A methionine in a loop of the target, a HypC/HybG/HupF family hydrogenase formation chaperone from a candidate-phylum bacterium, marked the site. Beside it, a phenylalanine and a valine on strands extended a hydrophobic patch bordered by charged side chains. The binder was a helical miniprotein of 94 residues. All structures were models, and every effect on binding was predicted from them rather than measured.

Target sequence: MDNKNSMCLAIPGKIIKLNGMEALIEYPGENRKAFLGDDVKAKLGDYVLVQMGVVIRKLTSRQAKASLQAWTKPQDNLPVTTT

Starting binder: SDYFERVERVFDELMAGHSEEERRLFRKTLRLLRRPMSRESLLDFMEEFVRDASEHLSEEIRRLFRELVREARGASPEGIRKIFVALLIIIFLQ

Folding the sequences together gives this model.
Amino acid sequence: MDNKNSMCLAIPGKIIKLNGMEALIEYPGENRKAFLGDDVKAKLGDYVLVQMGVVIRKLTSRQAKASLQAWTKPQDNLPVTTT
Amino acid sequence: SDYFERVERVFDELMAGHSEEERRLFRKTLRLLRRPMSRESLLDFMEEFVRDASEHLSEEIRRLFRELVREARGASPEGIRKIFVALLIIIFLQ
Repeated sequence: MDNKNSMCLAIPGKIIKLNGMEALIEYPGENRKAFLGDDVKAKLGDYVLVQMGVVIRKLTSRQAKASLQAWTKPQDNLPVTTT
Repeated sequence: SDYFERVERVFDELMAGHSEEERRLFRKTLRLLRRPMSRESLLDFMEEFVRDASEHLSEEIRRLFRELVREARGASPEGIRKIFVALLIIIFLQ
């Protein structure tokens, strides 16, 4: 069973700094810290999904591009409001 | 068994009605909290968690979270972890 809310709220961010369990994630207009465990093998430049400060998964470049285009092309700022 | 093991048992029972993705996120957060972290890293993690979790909460709960974060800043690392677990429980019981 999927979680619709998690997909709607997960905007991809780019790892621009990585130090141990801590990453600095670049988003449009801001940078935010996130934390990752051993189960996610991430590097500088990778795109990731973050929820509640936790890196929950790594995206391929193709997945990241598609997701960012979906978030930035609708009439509104966030596509979460689509019906 | 220790504090985190007890929390995991109780929370698995409470989370039975939640999605697999929510349960996975909760367990992953607990695993991160069990790892060695400086006080500074624990506080940074708590602040990122609260900022993200608070976007969709009432003003009353936001005030409670702000007070708990303030209390955490004066706490030991173990105290910060316990406050963090309290925040987790509040979020998922909403």

Binder helices 2 and 3 covered the patch formed by target Met21, Phe35, Leu36, Met52 and Val54, with salt bridges around its edge. Each mutant was made from the best design so far, the template, and compared with it. Replacements always refer to the binder.

The first mutant combined L32I and F49Y. Binder Leu32, on helix 2, had nestled among target Met21, Phe35, Leu36 and Val54, while Phe49, on helix 3, lay against target Met52. With both in place, predicted binding fell. No reliable pose emerged. Isoleucine branches closer to the backbone and tyrosine adds a hydroxyl, so either might have disturbed a close hydrophobic fit.

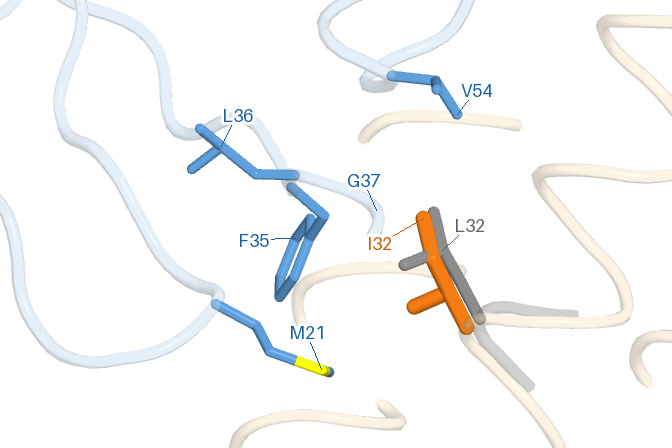
L32I near target Met21, Phe35, Leu36 and Val54, with the old side chain gray, the new one orange and target residues blue. In every panel, a dashed line is a polar contact in that particular model; the description keeps to bonds found in a majority of the models.

Next came L25R and R35F. Leu25, on binder helix 2, had rested on target Gln51, Met52 and Val54, and the binder's loop residue Arg35 had touched target Met21 and paired with Asp38. The predicted effect on binding was strongly negative. The complex could not be modelled with confidence, plausibly because the pair put a charge on a largely nonpolar surface while removing a salt bridge.

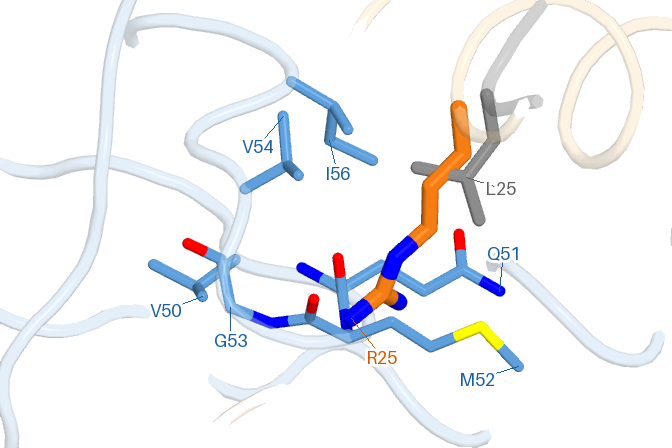
L25R, laid onto the earlier pose, near target Gln51, Met52 and Val54.

D52W replaced an aspartate on binder helix 3 that had touched target Met52 and hydrogen-bonded to its backbone. Predicted binding deteriorated relative to the template. The pose was uncertain, but a bulky indole would be a poor substitute for a small carboxylate accepting a backbone hydrogen bond.

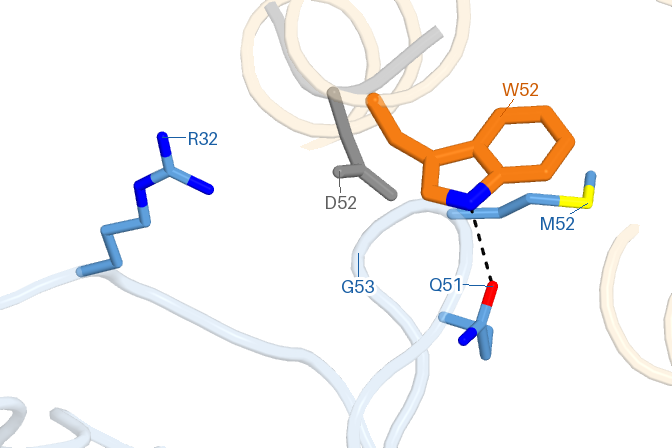
D52W beside target Arg32, Met52 and Gly53.

K28R was paired with H56Q. Lys28, on binder helix 2, had formed a salt bridge with target Asp39, leaned on Val54 and hydrogen-bonded to the Val55 backbone; binder His56, on helix 3, had no steady contact. This mutant was predicted to rank alongside the template, which was retained. Arg28 kept the bridge and the Val54 contact and reached the backbone of target Ile56, suggesting that either long, basic side chain could serve.

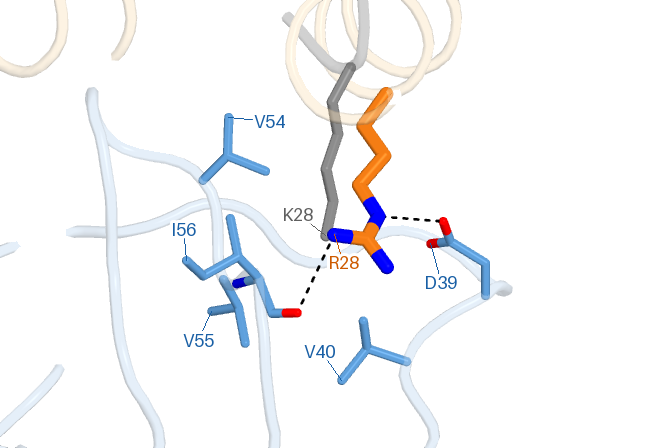
K28R with target Asp39, Val54, Val55 and Ile56.

Another mutant joined L32D to H56Q, changing the binder leucine amid the hydrophobic patch and the histidine that made no lasting contact. It was predicted to be by far the weaker binder, and it settled into no dependable pose. Since H56Q had been tolerated alongside K28R, suspicion fell on the aspartate, whose charge would be costly to bury against target Phe35 and Leu36.

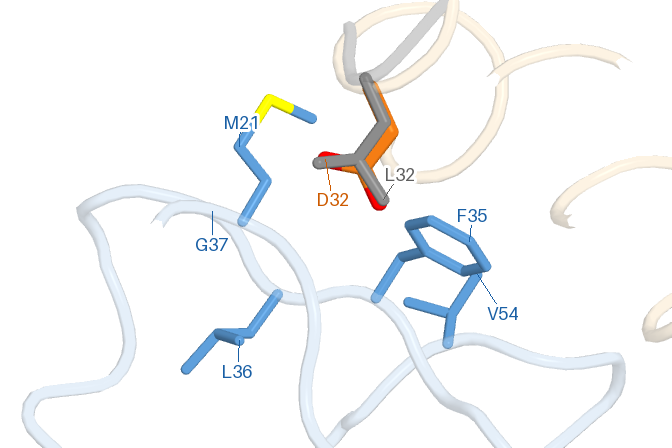
L32D, laid onto the earlier pose, among target Met21, Phe35, Leu36 and Val54.

E21L and F45W followed. Glu21, on binder helix 2, had only grazed target Gln51, whereas Phe45, on helix 3, sat against target Phe35 and Val54. With these replacements, computed binding dropped. There was no trustworthy pose to inspect. Tryptophan may have been too large for the space, although a cost from E21L could not be excluded.

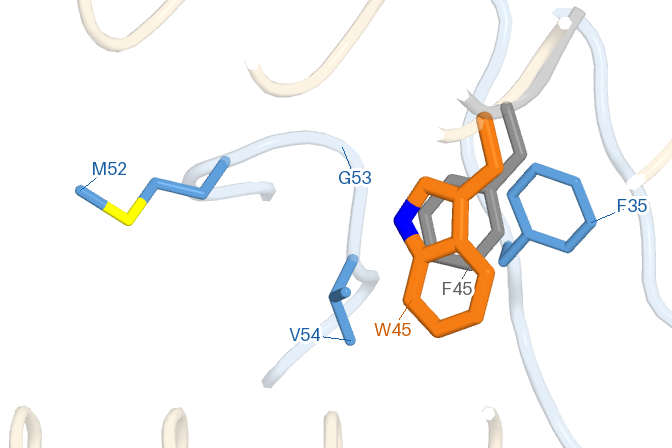
F45W near target Phe35, Met52, Gly53 and Val54.

E5D shortened a glutamate on binder helix 1 that had no regular contact with the target. The predicted effect was neutral, and the template stayed. Asp5 likewise made no contact, and the loss of the hydrogen bond from binder Lys28 to the target Val55 backbone carried no evident penalty.

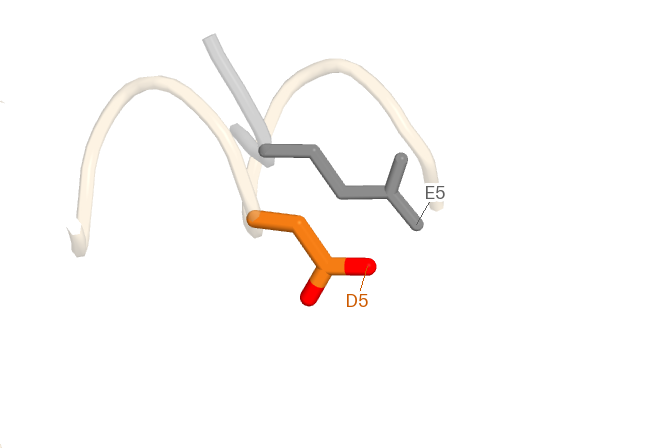
E5D, with no target residue close enough to draw.

E21Q came with E48T. Binder Glu21 had just brushed target Gln51, but Glu48, on helix 3, had formed a salt bridge with target Arg32 and lain along Lys33. Modelled binding worsened against the template, and the pose became unreliable. Threonine has neither the charge nor the reach of glutamate, which offered a likely explanation, though the two replacements were not separated.

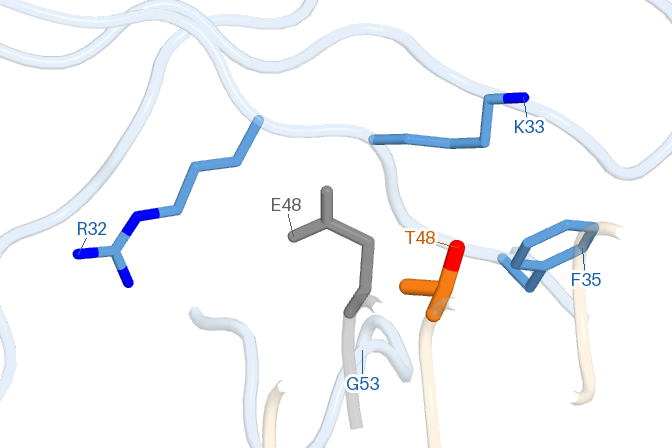
E48T facing target Arg32, Lys33 and Phe35.

H56Q was then combined with I91Y. Binder His56 had made no steady contact, and Ile91, on helix 5, had only skimmed target Met52. The mutant was predicted to rank far above the template and took its place. Tyr91 now rested against Met52, while Gln56 remained uninvolved. Binder Phe45 also reached target Gly53, and binder Asp52 gained a salt bridge with target Arg32, although binder Lys28 lost its hydrogen bond to the Val55 backbone. An aromatic ring suits methionine's polarizable sulfur and probably covered it better, but I91Y was never tested alone.

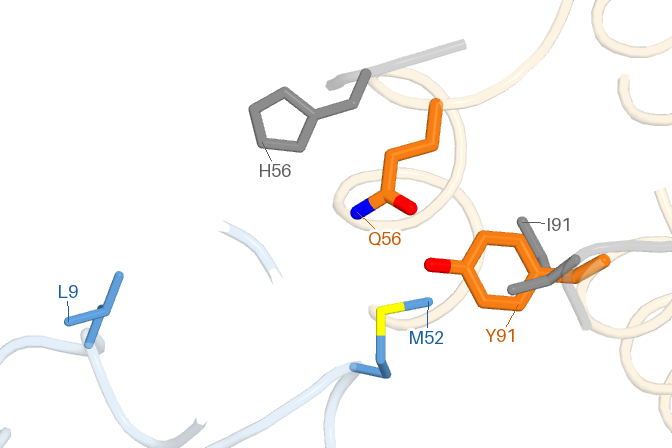
I91Y and H56Q, with target Leu9 and Met52.

R24D and S54M, on binder helices 2 and 3, were built into this new template at positions lacking steady target contacts. The result was predicted to be the stronger binder, and both replacements were carried forward. Neither new side chain engaged the target, and a hydrogen bond from binder Lys28 to the target Ile56 backbone was lost, so the contacts did not explain the gain.

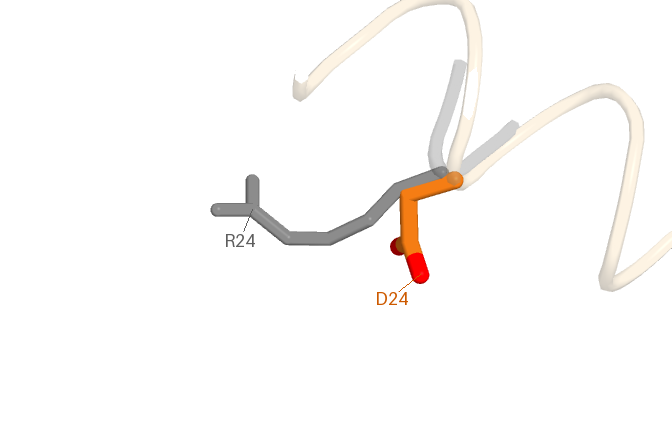
R24D, with no target residue near enough to show.

D2S removed a charge from the start of binder helix 1, where the aspartate had no persistent partner on the target. With it in place, predicted binding stayed level, and the template was kept. The serine found no partner either, as might be expected away from the interface.

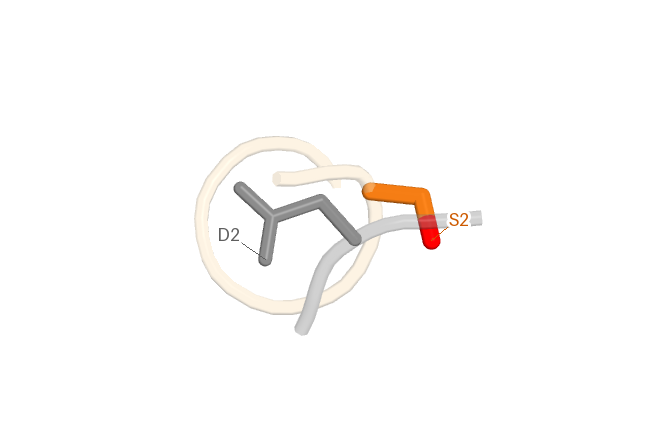
D2S, without any target residue in drawing range.

L25E and E48I changed the binder leucine lying on target Gln51, Met52 and Val54 and the glutamate paired with target Arg32. Their computed effect on binding was strongly negative. No convincing pose was found. The pair presumably mismatched both surfaces, offering charge to the hydrophobic patch and hydrocarbon to its basic rim.

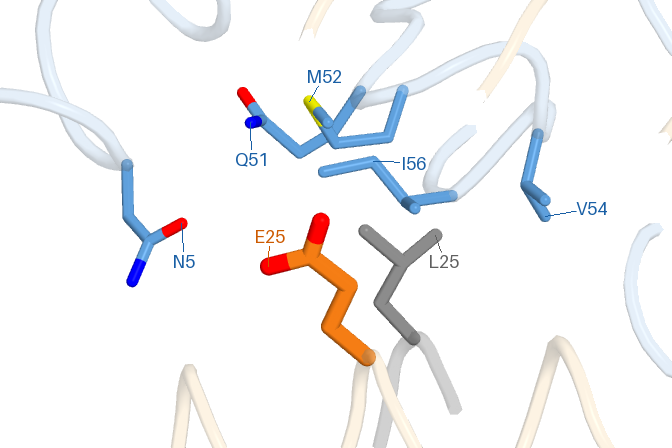
L25E near target Gln51, Met52, Val54 and Ile56.

D52N altered the binder aspartate that by now both paired with target Arg32 and touched Met52, hydrogen-bonding to its backbone. Predicted binding declined from that of the template. Asn52 still touched the methionine but made neither polar interaction. Binder Lys28 gained contact with target Ile56, while binder Glu48 left target Lys33 and binder Arg51 lost a salt bridge with target Glu30. Because asparagine is nearly the same size as aspartate, the carboxylate itself seemed to matter, which also fitted the D52W result.

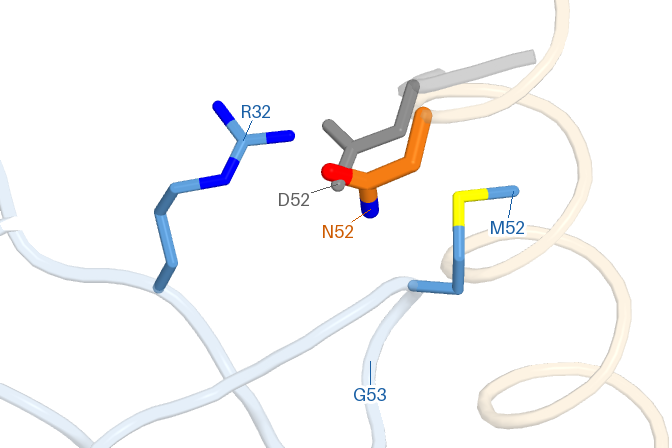
D52N beside target Arg32, Met52 and Gly53.

E60R reversed a charge on binder helix 4, where the glutamate had no steady target contact. This mutant was predicted to rank above the template and replaced it. Arg60 made no steady contact either, leaving the improvement unexplained by the interface, although longer-range electrostatics may have contributed.

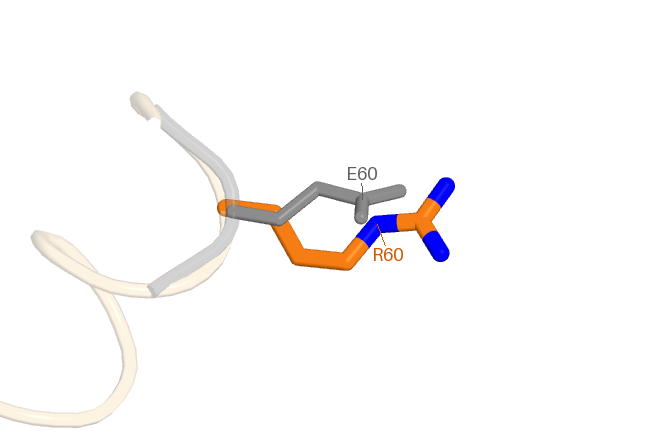
E60R, with the old binder laid onto the new pose and no target residue close enough to draw.

F4Y and Y91F were made together. Binder Phe4, on helix 1, had not engaged the target, while Tyr91 had covered target Met52. The mutant was predicted to be neither stronger nor weaker, so the template stood. Tyr4 made no contact and Phe91 stayed on the methionine, though binder Phe45 lost touch with target Gly53. The ring at position 91 therefore appeared more important than its hydroxyl.

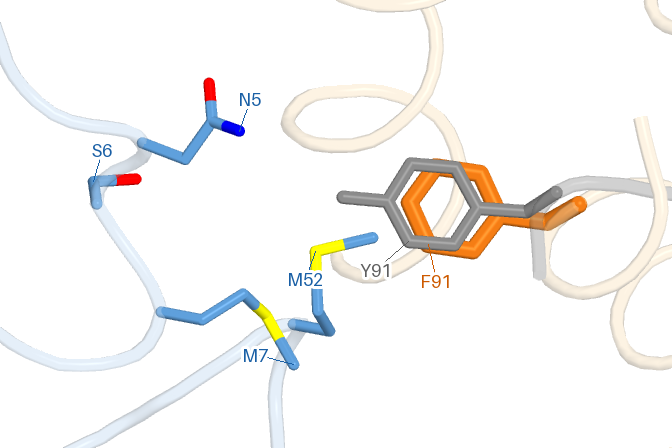
Y91F near target Met7 and Met52.

L32A and D52H replaced the binder's central leucine and the aspartate linking target Arg32 with the Met52 backbone. With both in place, predicted binding fell steeply. Ala32 still touched target Phe35 and Leu36 but no longer Met21 or Val54, and His52 touched Met52 without either polar interaction. Binder Leu25 and Lys28 came away from target Val54, and binder Met37 from target Phe35. New contacts from binder Thr29, Arg31 and Arg35, to target Val54, Asp39 and Gly37 respectively, apparently could not make up for an underfilled core and a missing carboxylate.

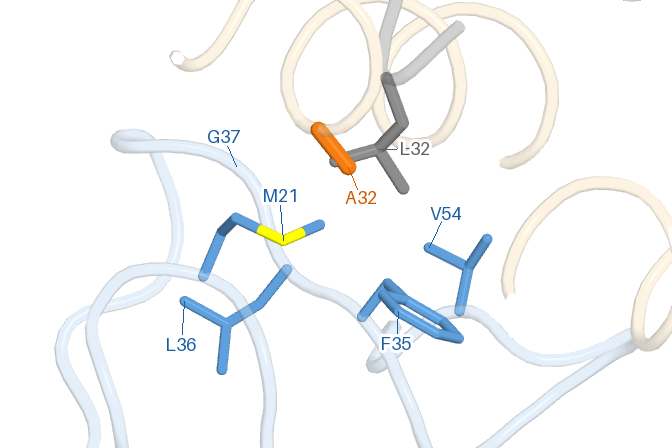
L32A among target Met21, Phe35, Leu36 and Val54.

E22I was combined with E48V. Glu22, on binder helix 2, had lightly touched target Met7, and Glu48 had bridged to target Arg32 and lain against Lys33. The predicted effect on binding was negative. Ile22 made no steady contact, while Val48 touched target Lys33, Phe35 and Gly53 but could form no salt bridge. Also lost were the links from binder Phe45 to target Gly53, binder Arg51 to target Glu30, and binder Asp52 to the target Met52 backbone. As with threonine and isoleucine at position 48, the missing charge was a plausible cause, though each had come with a second replacement.

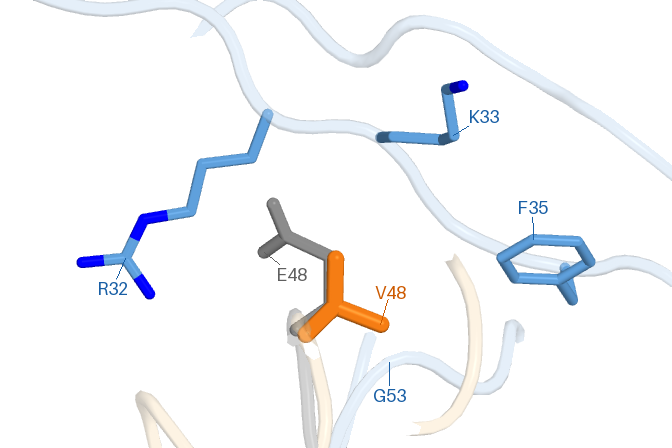
E48V with target Arg32, Lys33, Phe35 and Gly53.

The best design overall was the template carrying R24D, S54M, H56Q, E60R and I91Y. It was predicted to bind far better than the starting design, with a confidently modelled interface.

Final binder: SDYFERVERVFDELMAGHSEEERDLFRKTLRLLRRPMSRESLLDFMEEFVRDAMEQLSERIRRLFRELVREARGASPEGIRKIFVALLIIYFLQ

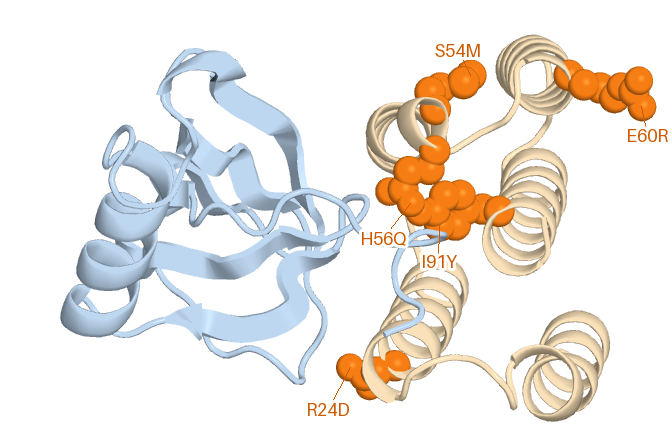
The final complex, with the target pale blue, the binder pale orange and side chains that differ from the start as orange spheres.

The predictions favored a closely fitted hydrophobic center. Binder Leu25, Leu32, Met37 and Phe45 covered the surface around target Met21, Phe35 and Val54, while Phe49 and an aromatic ring at binder position 91, tyrosine or phenylalanine, lay against target Met52. Around that center they favored complementary charges: acids at binder positions 44, 48 and 52 facing target Lys33 and Arg32, lysine or arginine at 28 facing target Asp39, and arginines at 35 and 51 facing target Asp38 and Glu30. Binder Ser41 added a hydrogen bond to target Glu22.

The clearest thing to avoid was losing the carboxylate of binder Asp52, since single replacements there weakened predicted binding. Paired replacements also argued, less directly, against charge at binder positions 25 and 32, a smaller or β-branched residue at 32, altered rings at 45 and 49, and loss of the acid at 48. Positions outside the interface sometimes improved the predictions, but the contacts offered no rule for choosing them.